# Swaps in a minibinder against an ATP-dependent zinc protease

Target, an ATP-dependent zinc protease from Alphaproteobacteria: MAHVKKNGVVGWREWAQLPDLGVGAIKVKVDTGARTSAIHAYDVHHFERDGTEWVRFKLHPEQKRRRPEVSCEAPLAGIKRVTSSNGQTQRRFFIKTRIKMGKKTFPIQLTLTNRDDMGFRMLLGRTALRRRFLVDCSKSFIQGKERPDTAGETS

Starting minibinder, 94 residues: QSLREEVYELLSRFMDFDPDFLEDFSEEELRELLRFLEAFIRQLAEYERSGGSGQAARYFRIIIADRFMEFILWVEEEKDEEEERREREERERQ

Predicted starting complex, target first:
């Protein structure tokens, strides 16, 4: 017995959580022009632990602020070569992690970048959106108007 | 209990996720995932019973969750490739 898949709707920006990384709230920009999702990360270093490749990095989830700073470790999913619009090629690490948006929690591939995208720490690409969400580019925060980490504070 | 429900129950011991995601999995994919989960759960239980708790157990659980995420993302990629193949075949028919 199969349920009919229900797509949600997102605006051009949304609140999200990254529970595996200890990020309780982050704004994401929806970017249908990008295949994979990306986040601006600092102090990125890869290392080995018991035969497995890992990456260590820091996040600043609040836009335009360096606090809070979240220290993260995750298994390394791989390395990509990325060519910027000015022709420079860089290696970028990516990880696998869960994202929570509204009532949906699902895995994404997340590339660690060296800068914000138009003031956003994180962008959400097509592979996070397809078969899950339709995009209403005229709206914001459809999946939840409030920061998710403040919604449960007074339970 | 259906196969899908059994897989969901085991997965929820490691991570919270949208259960509707499993509706896109074929019966064969669900069986493969179930075998993976059962093997890892046995390994974790044996590790914990032998006194291997704490930090090492935490890292073992993270690796299990990472392997599950890899499997999910692989299934998603296969669906993307299938959609691309269907689109290509439709163009060639025209």
């Amino acid at each position: 017995m199969a349920h009919v898949k229900k797509n949600g709707v997102v605006g051009w920006r949304e609140w999200a959580q990254l529970p595996d990384l200890g990020v309780g709230a982050i704004k994401v920009k929806v970017d249908t022009g990008a295949r994979t999702s990306a986040i601006h990360a600092y102090d990125v270093h890869h290392f080995e632990r018991d035969g497995t490749e890992w990456v260590r990095f820091k996040l600043h989830p609040e836009q335009k602020r360096r606090r809070p700073e979240v220290s993260c470790e995750a298994p390394l999913a791989g390395i990509k070569r990325v060519t910027s619009s000015n022709g420079q090629t860089q290696r970028r690490f990516f990880i696998k992690t869960r994202i929570k948006m509204g009532k949906k929690t699902f895995p994404i591939q997340l590339t660690l970048t060296n800068r914000d995208d138009m003031g956003f720490r994180m962008l959400l690409g097509r592979t996070a959106l397809r078969r899950r969400f339709l995009v209403d580019c005229s709206k914001s925060f459809i999946q939840g108007k409030e920061r998710p980490d403040t919604a449960g504070e007074t339970s | 209990q259906s196969l899908r429900e059994e897989v969901y129950e085991l997965l929820s011991r490691f991570m919270d996720f949208d259960p509707d995601f499993l509706e896109d999995f074929s019966e064969e994919e669900l069986r493969e995932l179930l075998r993976f989960l059962e093997a890892f759960i046995r390994q974790l239980a044996e590790y914990e019973r032998s006194g291997g708790s704490g930090q090492a157990a935490r890292y073992f659980r993270i690796i299990i969750a990472d392997r599950f995420m890899e499997f999910i993302l692989w299934v998603e990629e296969e669906k993307d490739e299938e959609e691309e193949r269907r689109e290509r075949e439709e163009r060639e028919r025209q």

The site spanned the target's strands, where Trp54, Pro75 and Pro107 offered nonpolar surface alongside Lys96 and Arg98, and a basic patch formed by Arg35, Arg130, Arg131 and Arg132. The binder laid its fourth helix across both regions, while its loop at residues 15–18 met target Arg98, Lys104 and Thr105.

All structures and effects on binding were computational predictions, not measurements. Each candidate was built on and compared with the parent, the best design at that point.

## 1. Candidate p.Asp24Tyr

Binder Asp24, in the second helix, had no stable contact with the target. The predicted effect of swapping it for tyrosine was negative, and the parent stayed. Tyr24 lay against target Lys5 and Arg131 and hydrogen-bonded to Asn7 and the Arg131 backbone. These added contacts did not explain the decline.

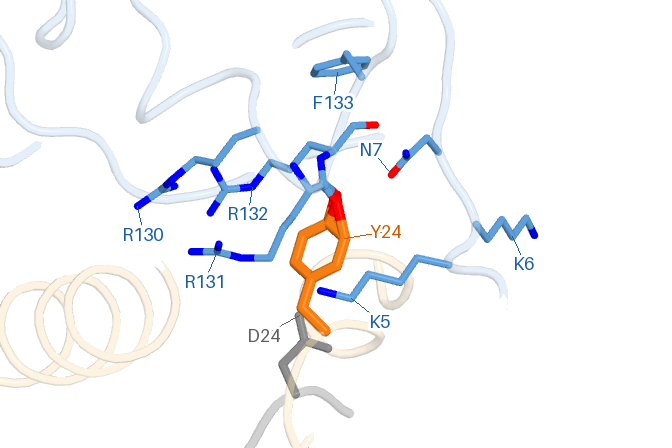
Close-up of p.Asp24Tyr, with the old side chain gray, the new one orange, and target residues including Lys5, Asn7 and Arg131 blue. These views use one predicted model apiece and draw its polar contacts as dashes; a bond that most other predictions lack is treated as absent in the text.

## 2. Candidate p.Asp16Leu, p.Phe21Tyr, p.Ile62Met and p.Lys79Tyr

In the parent, binder Asp16 made a backbone hydrogen bond with target Arg98, and Phe21 grazed target Arg132. Binder Ile62 rested on target Trp54 and Pro75, and Lys79 on target Arg131. Together the swaps had a strongly negative predicted effect and were dropped. The binder could not be placed reliably, and no single swap could be blamed.

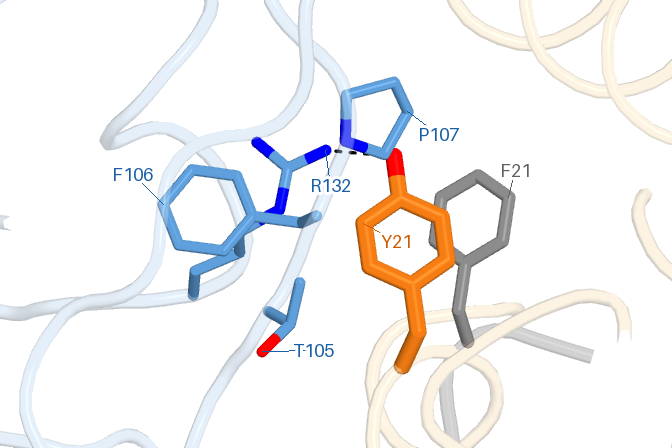
The p.Phe21Tyr swap with target Thr105, Phe106, Pro107 and Arg132.

## 3. Candidate p.Met69Asp

Binder Met69, on the fourth helix, nestled against target Lys96, Thr97 and Pro107. With aspartate there, the predicted effect was strongly negative. No dependable binding geometry emerged. A short, charged side chain probably could not cover the surface that methionine had, and would be costly to shield from water.

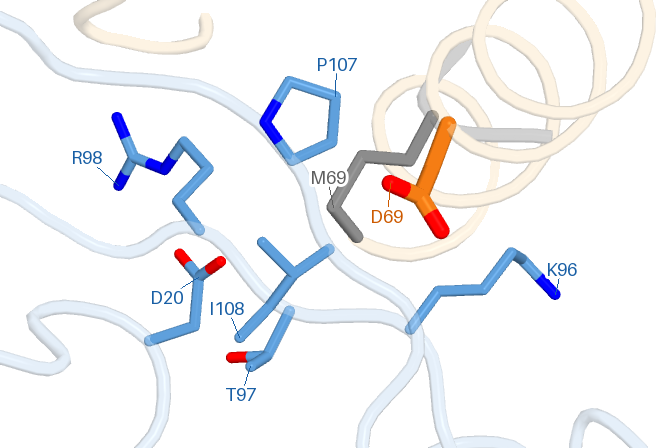
The p.Met69Asp variant laid onto the parent's pose, with target Asp20, Lys96, Thr97 and Pro107.

## 4. Candidate p.Met69Phe

This swap put an aromatic ring where binder Met69 met target Lys96, Thr97 and Pro107. It had a large negative predicted effect, leaving the binder's placement uncertain. Taken with the aspartate result, this suggested that the spot needed methionine's slim, flexible shape as well as its nonpolar character. Met69 was retained.

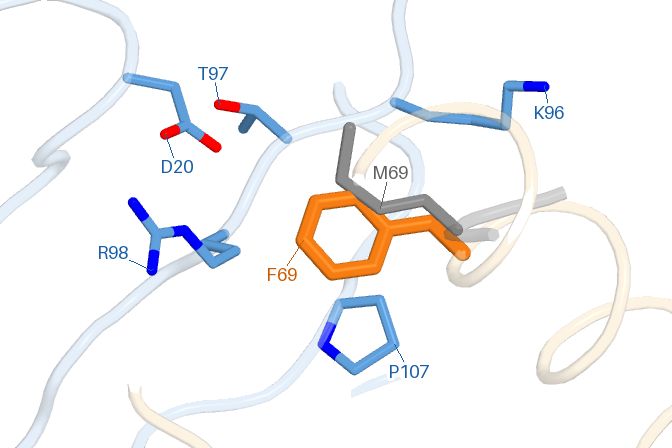
The p.Met69Phe swap beside target Lys96, Thr97, Arg98 and Pro107.

## 5. Candidate p.Asp18Thr

Asp18, in the binder's loop, leaned on target Lys104, formed a salt bridge with it, and shared a backbone hydrogen bond with target Thr105. The predicted effect of threonine was positive, and this candidate became the parent.

Thr18 kept only the packing against target Lys104, but neighboring binder Phe17 now settled onto target Arg98, Phe106 and Pro107. Threonine favors an extended backbone, so it may have shaped the loop to fit the target's strand, outweighing the lost salt bridge.

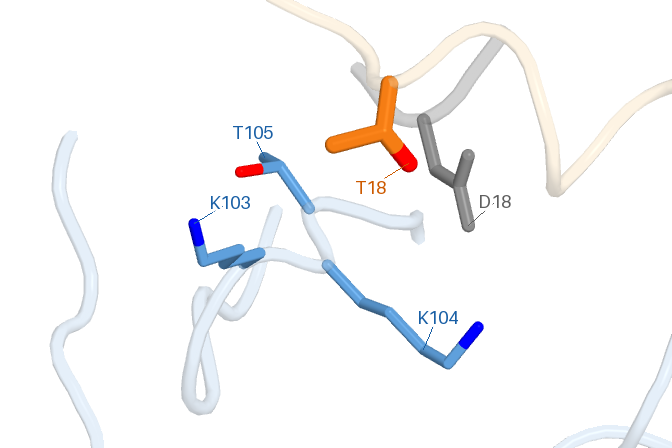
The p.Asp18Thr swap with target Lys103, Lys104 and Thr105.

## 6. Candidate p.Asp80Trp

Binder Asp80, late in the fourth helix, formed salt bridges with target Arg35, Arg130 and Arg131. Tryptophan gave a negative predicted effect and was not kept. Its ring lay against target Arg35, Arg126, Thr127 and Arg130. Binder Asp24, Glu77 and Glu83 gained salt bridges, while binder Glu76 lost its bridge to target Arg130 and its backbone hydrogen bond with Arg131. The new contacts apparently did not make up for removing an acid from among the arginines.

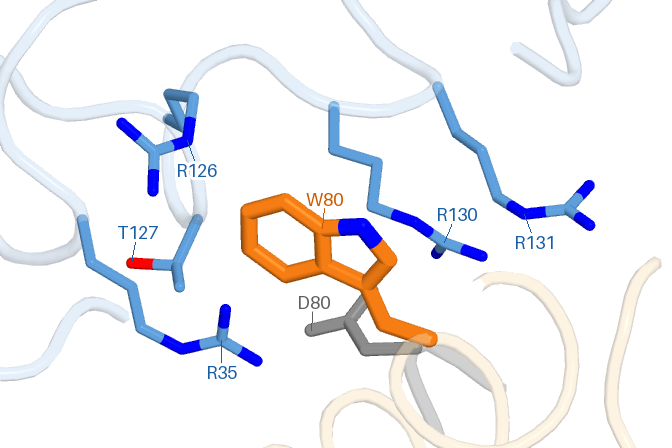
The p.Asp80Trp swap among target Arg35, Arg126, Thr127, Arg130 and Arg131.

## 7. Candidate p.Ile72Leu

On the fourth helix, binder Ile72 sat against target Pro107. For its isomer leucine, the predicted effect was negative, so the parent stood. Leu72 still touched the same proline. The contacts offered no explanation, though isoleucine's branching may have matched the ring more closely.

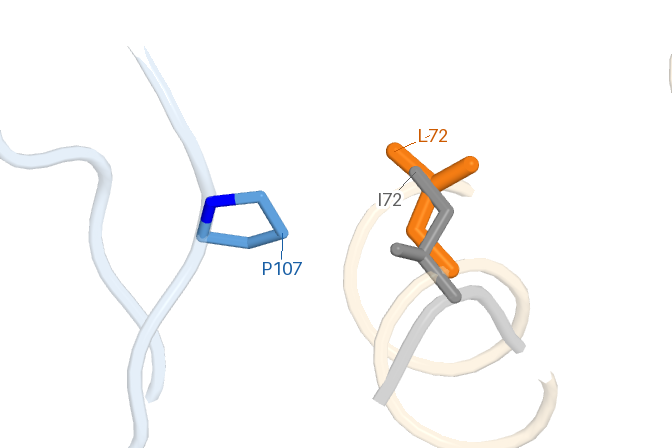
The p.Ile72Leu swap next to target Pro107.

## 8. Candidate p.Asp16Trp

Binder Asp16 linked the loop to target Arg98 through a backbone hydrogen bond. The predicted effect of tryptophan came out negative. Trp16 preserved that bond and added contact with target Thr105. Losing a negative charge near a basic surface, or aspartate's ease in forming turns, may have cost more than the ring supplied.

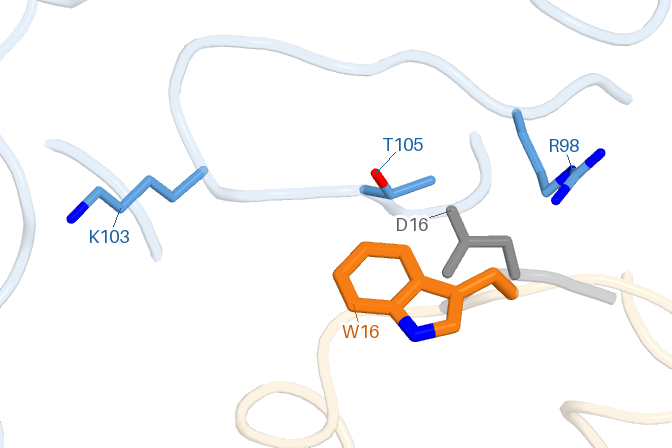
The p.Asp16Trp swap with target Arg98, Lys103 and Thr105.

## 9. Candidate p.Glu76Leu

From the fourth helix, binder Glu76 formed salt bridges with target Arg130 and Arg132 and a backbone hydrogen bond with Arg131. Leucine's predicted effect was strongly negative, and the complex had no trustworthy arrangement. A nonpolar side chain cannot pair with arginine's charge, so the swap probably removed an anchor.

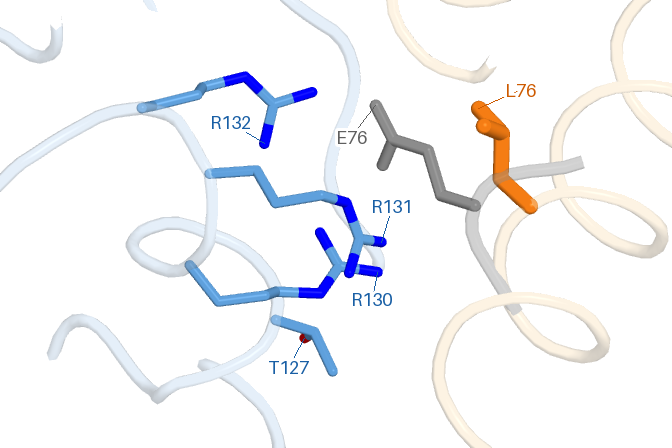
The p.Glu76Leu variant laid onto the parent's pose, with target Thr127, Arg130, Arg131 and Arg132.

## 10. Candidate p.Glu70Asp

Binder Glu70, also on the fourth helix, lay alongside target Lys96. Shortening it by one carbon had a large negative predicted effect. Asp70 kept the contact and even added a salt bridge to that lysine, but binder Ile63 came away from target Pro75. Aspartate suits helices poorly and holds its carboxylate near the backbone, which may have disturbed how the helix sat.

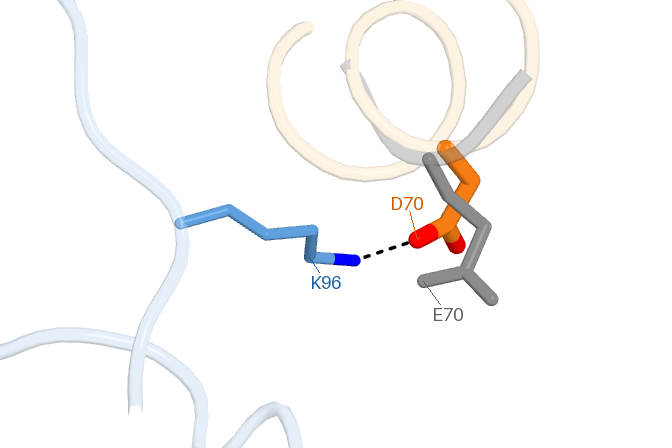
The p.Glu70Asp swap beside target Lys96.

## 11. Candidate p.Phe17Tyr

This swap added a hydroxyl to binder Phe17, the loop residue resting on target Arg98, Phe106 and Pro107. The predicted effect was strongly negative. Tyr17 held those contacts and reached target Thr105, yet binder Ile62 lost target Trp54 and Pro75, and binder Ile63 lost target Thr52. Making room for the hydroxyl may have tilted the binder and lifted that part of the fourth helix.

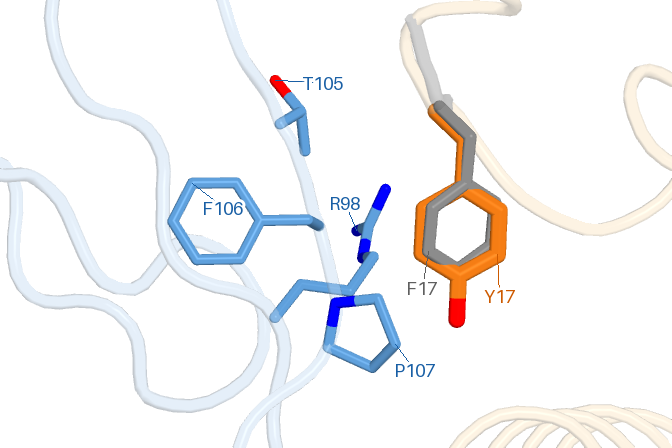
The p.Phe17Tyr swap with target Arg98, Thr105, Phe106 and Pro107.

## 12. Candidate p.Glu70Thr, p.Glu76Phe, p.Asp80Glu and p.Glu84Arg

Four acids on the binder's fourth helix changed together. Glu70 had touched target Lys96, Glu76 had engaged target Arg130 through Arg132, Asp80 had paired with target Arg35, Arg130 and Arg131, and Glu84 with target Arg35. The combined predicted effect was strongly negative, and none was kept.

Thr70 hydrogen-bonded to target Lys96, Phe76 lay on target Arg132, and Glu80 bridged to target Arg35 and Arg130. Arg84 brought a like charge near target Arg35, although binder Glu77 gained a bridge there. Poorer charge matching was a plausible cause, but the swaps were not separated.

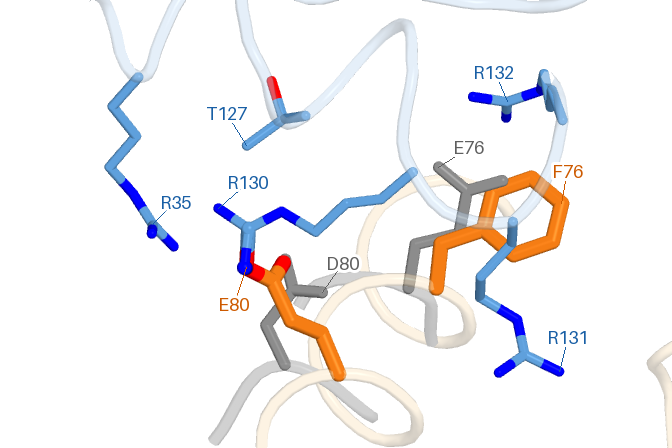
The p.Asp80Glu and p.Glu76Phe swaps with target Arg35, Arg130, Arg131 and Arg132.

## 13. Candidate p.Ile72Phe

Here phenylalanine replaced binder Ile72, which rested on target Pro107. A negative predicted effect left the parent in place. Phe72 maintained the proline contact, but binder Ile63 parted from target Thr52, Trp54 and Pro75. The larger ring may have levered the helix away. As with leucine, being nonpolar did not seem sufficient.

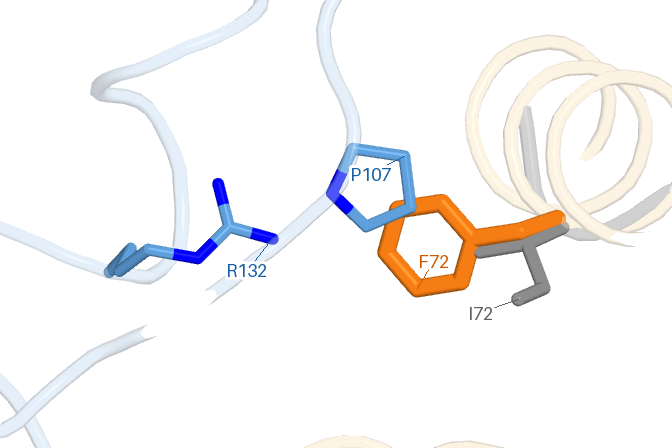
The p.Ile72Phe swap near target Pro107 and Arg132.

## 14. Candidate p.Glu70Ala

Binder Glu70, lying against target Lys96, was trimmed to alanine. The predicted effect was positive, giving a new parent that carried Thr18 and Ala70.

Ala70 still touched target Lys96. Elsewhere, binder Met15 gained a backbone hydrogen bond with target Arg98, Phe17 reached target Thr105, and Phe21 met target Pro107. A small, helix-favoring residue may have let the binder settle more snugly, and a charge opposite the lysine appeared unnecessary here.

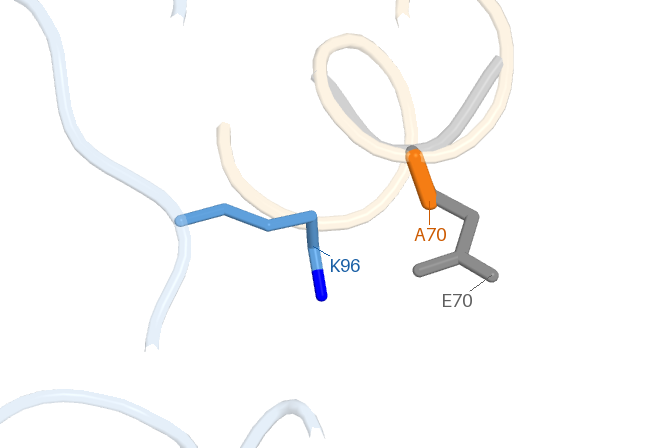
The p.Glu70Ala swap beside target Lys96.

## 15. Candidate p.Tyr59Asp

Early in the fourth helix, binder Tyr59 leaned on target Arg49 and Trp54. Aspartate's predicted effect was roughly neutral, and the parent was retained. Asp59 still touched target Trp54 and formed a salt bridge with Arg49, but it also sat near target Asp50. Attraction and repulsion may have cancelled.

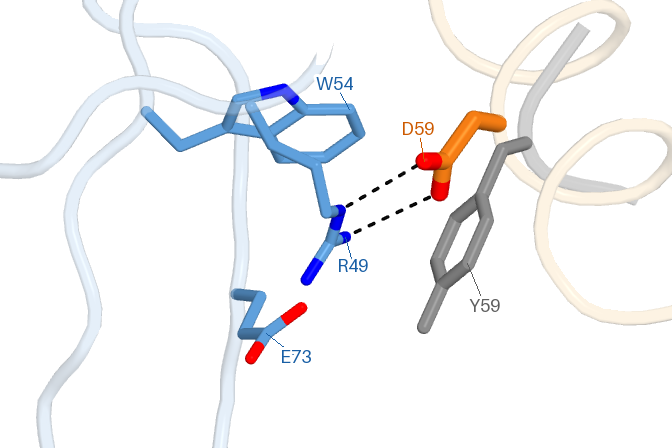
The p.Tyr59Asp swap with target Arg49, Trp54 and Glu73.

## 16. Candidate p.Ala70Val

Valine replaced binder Ala70 at its contact with target Lys96. The predicted effect was negative and large, with no reliable placement of the binder. Like threonine and aspartate before it, valine carries bulk close to the backbone and favors helices less than alanine or glutamate does. Either property could have mattered.

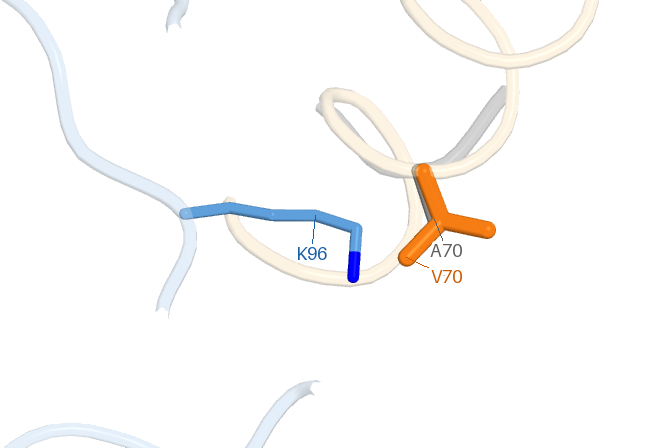
The p.Ala70Val swap beside target Lys96.

## 17. Candidate p.Phe17Leu, p.Asp24Tyr, p.Ile62Thr and p.Ala70Gly

In the parent, binder Phe17 covered target Arg98, Thr105, Phe106 and Pro107, while Asp24 only brushed target His3 and Arg131. Binder Ile62 sat on target Trp54 and Pro75, and Ala70 on target Lys96. The joint predicted effect was positive, and all four swaps were carried forward.

Leu17 lay against target Arg98 and Phe106. Tyr24 rested on target Arg131 and hydrogen-bonded to its backbone, Thr62 kept isoleucine's partners, and Gly70 scarcely reached target Lys96. Binder Met15 lost its hydrogen bond with target Arg98, and Phe21 left target Pro107.

Smaller side chains may have eased the fit, but no swap could be credited individually. The predicted effect of p.Asp24Tyr alone had been negative in the starting design, so it either behaved differently here or was outweighed by the others.

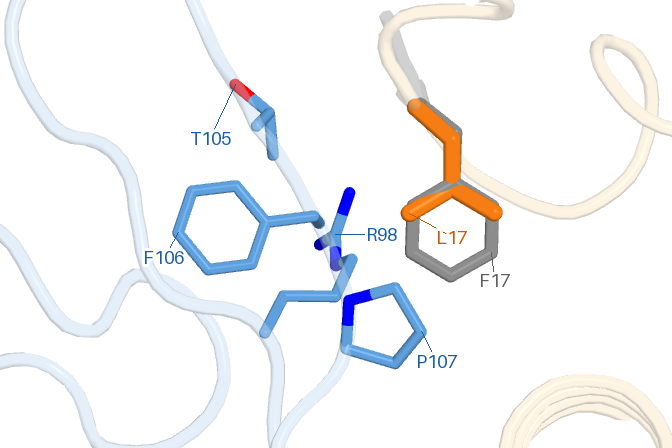
The p.Phe17Leu swap with target Arg98, Thr105, Phe106 and Pro107.

## The resulting design

Candidate 17 was the best overall: QSLREEVYELLSRFMDLTPDFLEYFSEEELRELLRFLEAFIRQLAEYERSGGSGQAARYFRTIIADRFMGFILWVEEEKDEEEERREREERERQ

It differed from the start by p.Phe17Leu, p.Asp18Thr, p.Asp24Tyr, p.Ile62Thr and p.Glu70Gly, whose total predicted effect was strongly positive. Its interface was modelled with confidence. In it, binder Thr18 hydrogen-bonded to the backbone of target Lys103 and Thr105, and binder Asp20 and Glu23 formed salt bridges with target Lys104 and Lys6, respectively.

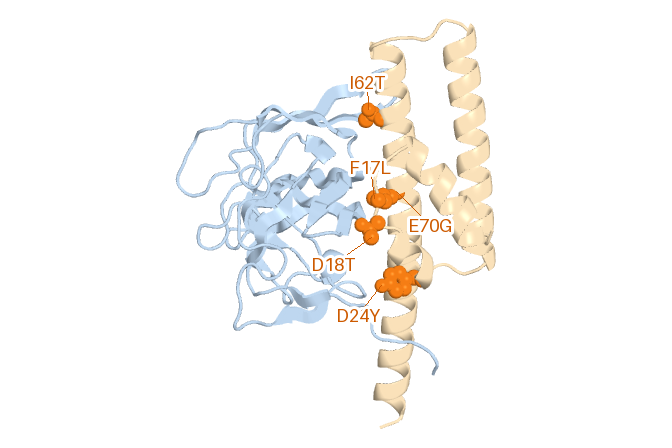
The whole final complex, with the target pale blue, the binder pale orange, and side chains that differ from the start as orange spheres.

## What this target wants from a binder

The predictions favored a closely fitted nonpolar center, with binder Met69 and Ile72 against target Pro107. Even other nonpolar residues fared worse at those positions. Binder Leu73 and Asp66 flanked them, the latter pairing with target Lys96, though neither was varied.

Opposite the target's arginine patch, the predictions favored acids, most clearly binder Glu76 and Asp80, with Glu83 and Glu84 adding salt bridges. In the binder's loop they favored Asp16, Thr18 and a nonpolar residue at 17, either phenylalanine or, alongside other swaps, leucine. Binder position 70 did best when small, as alanine or, in combination, glycine. Position 59 tolerated both tyrosine and aspartate.

The changes to avoid in the binder, by these predictions, were hydrophobic replacements for the acids at 16, 76 and 80, tyrosine at 17, and valine or aspartate at 70. An extra local contact was no assurance of better predicted binding, particularly when binder residues 62 and 63 lost their hold around target Thr52, Trp54 and Pro75.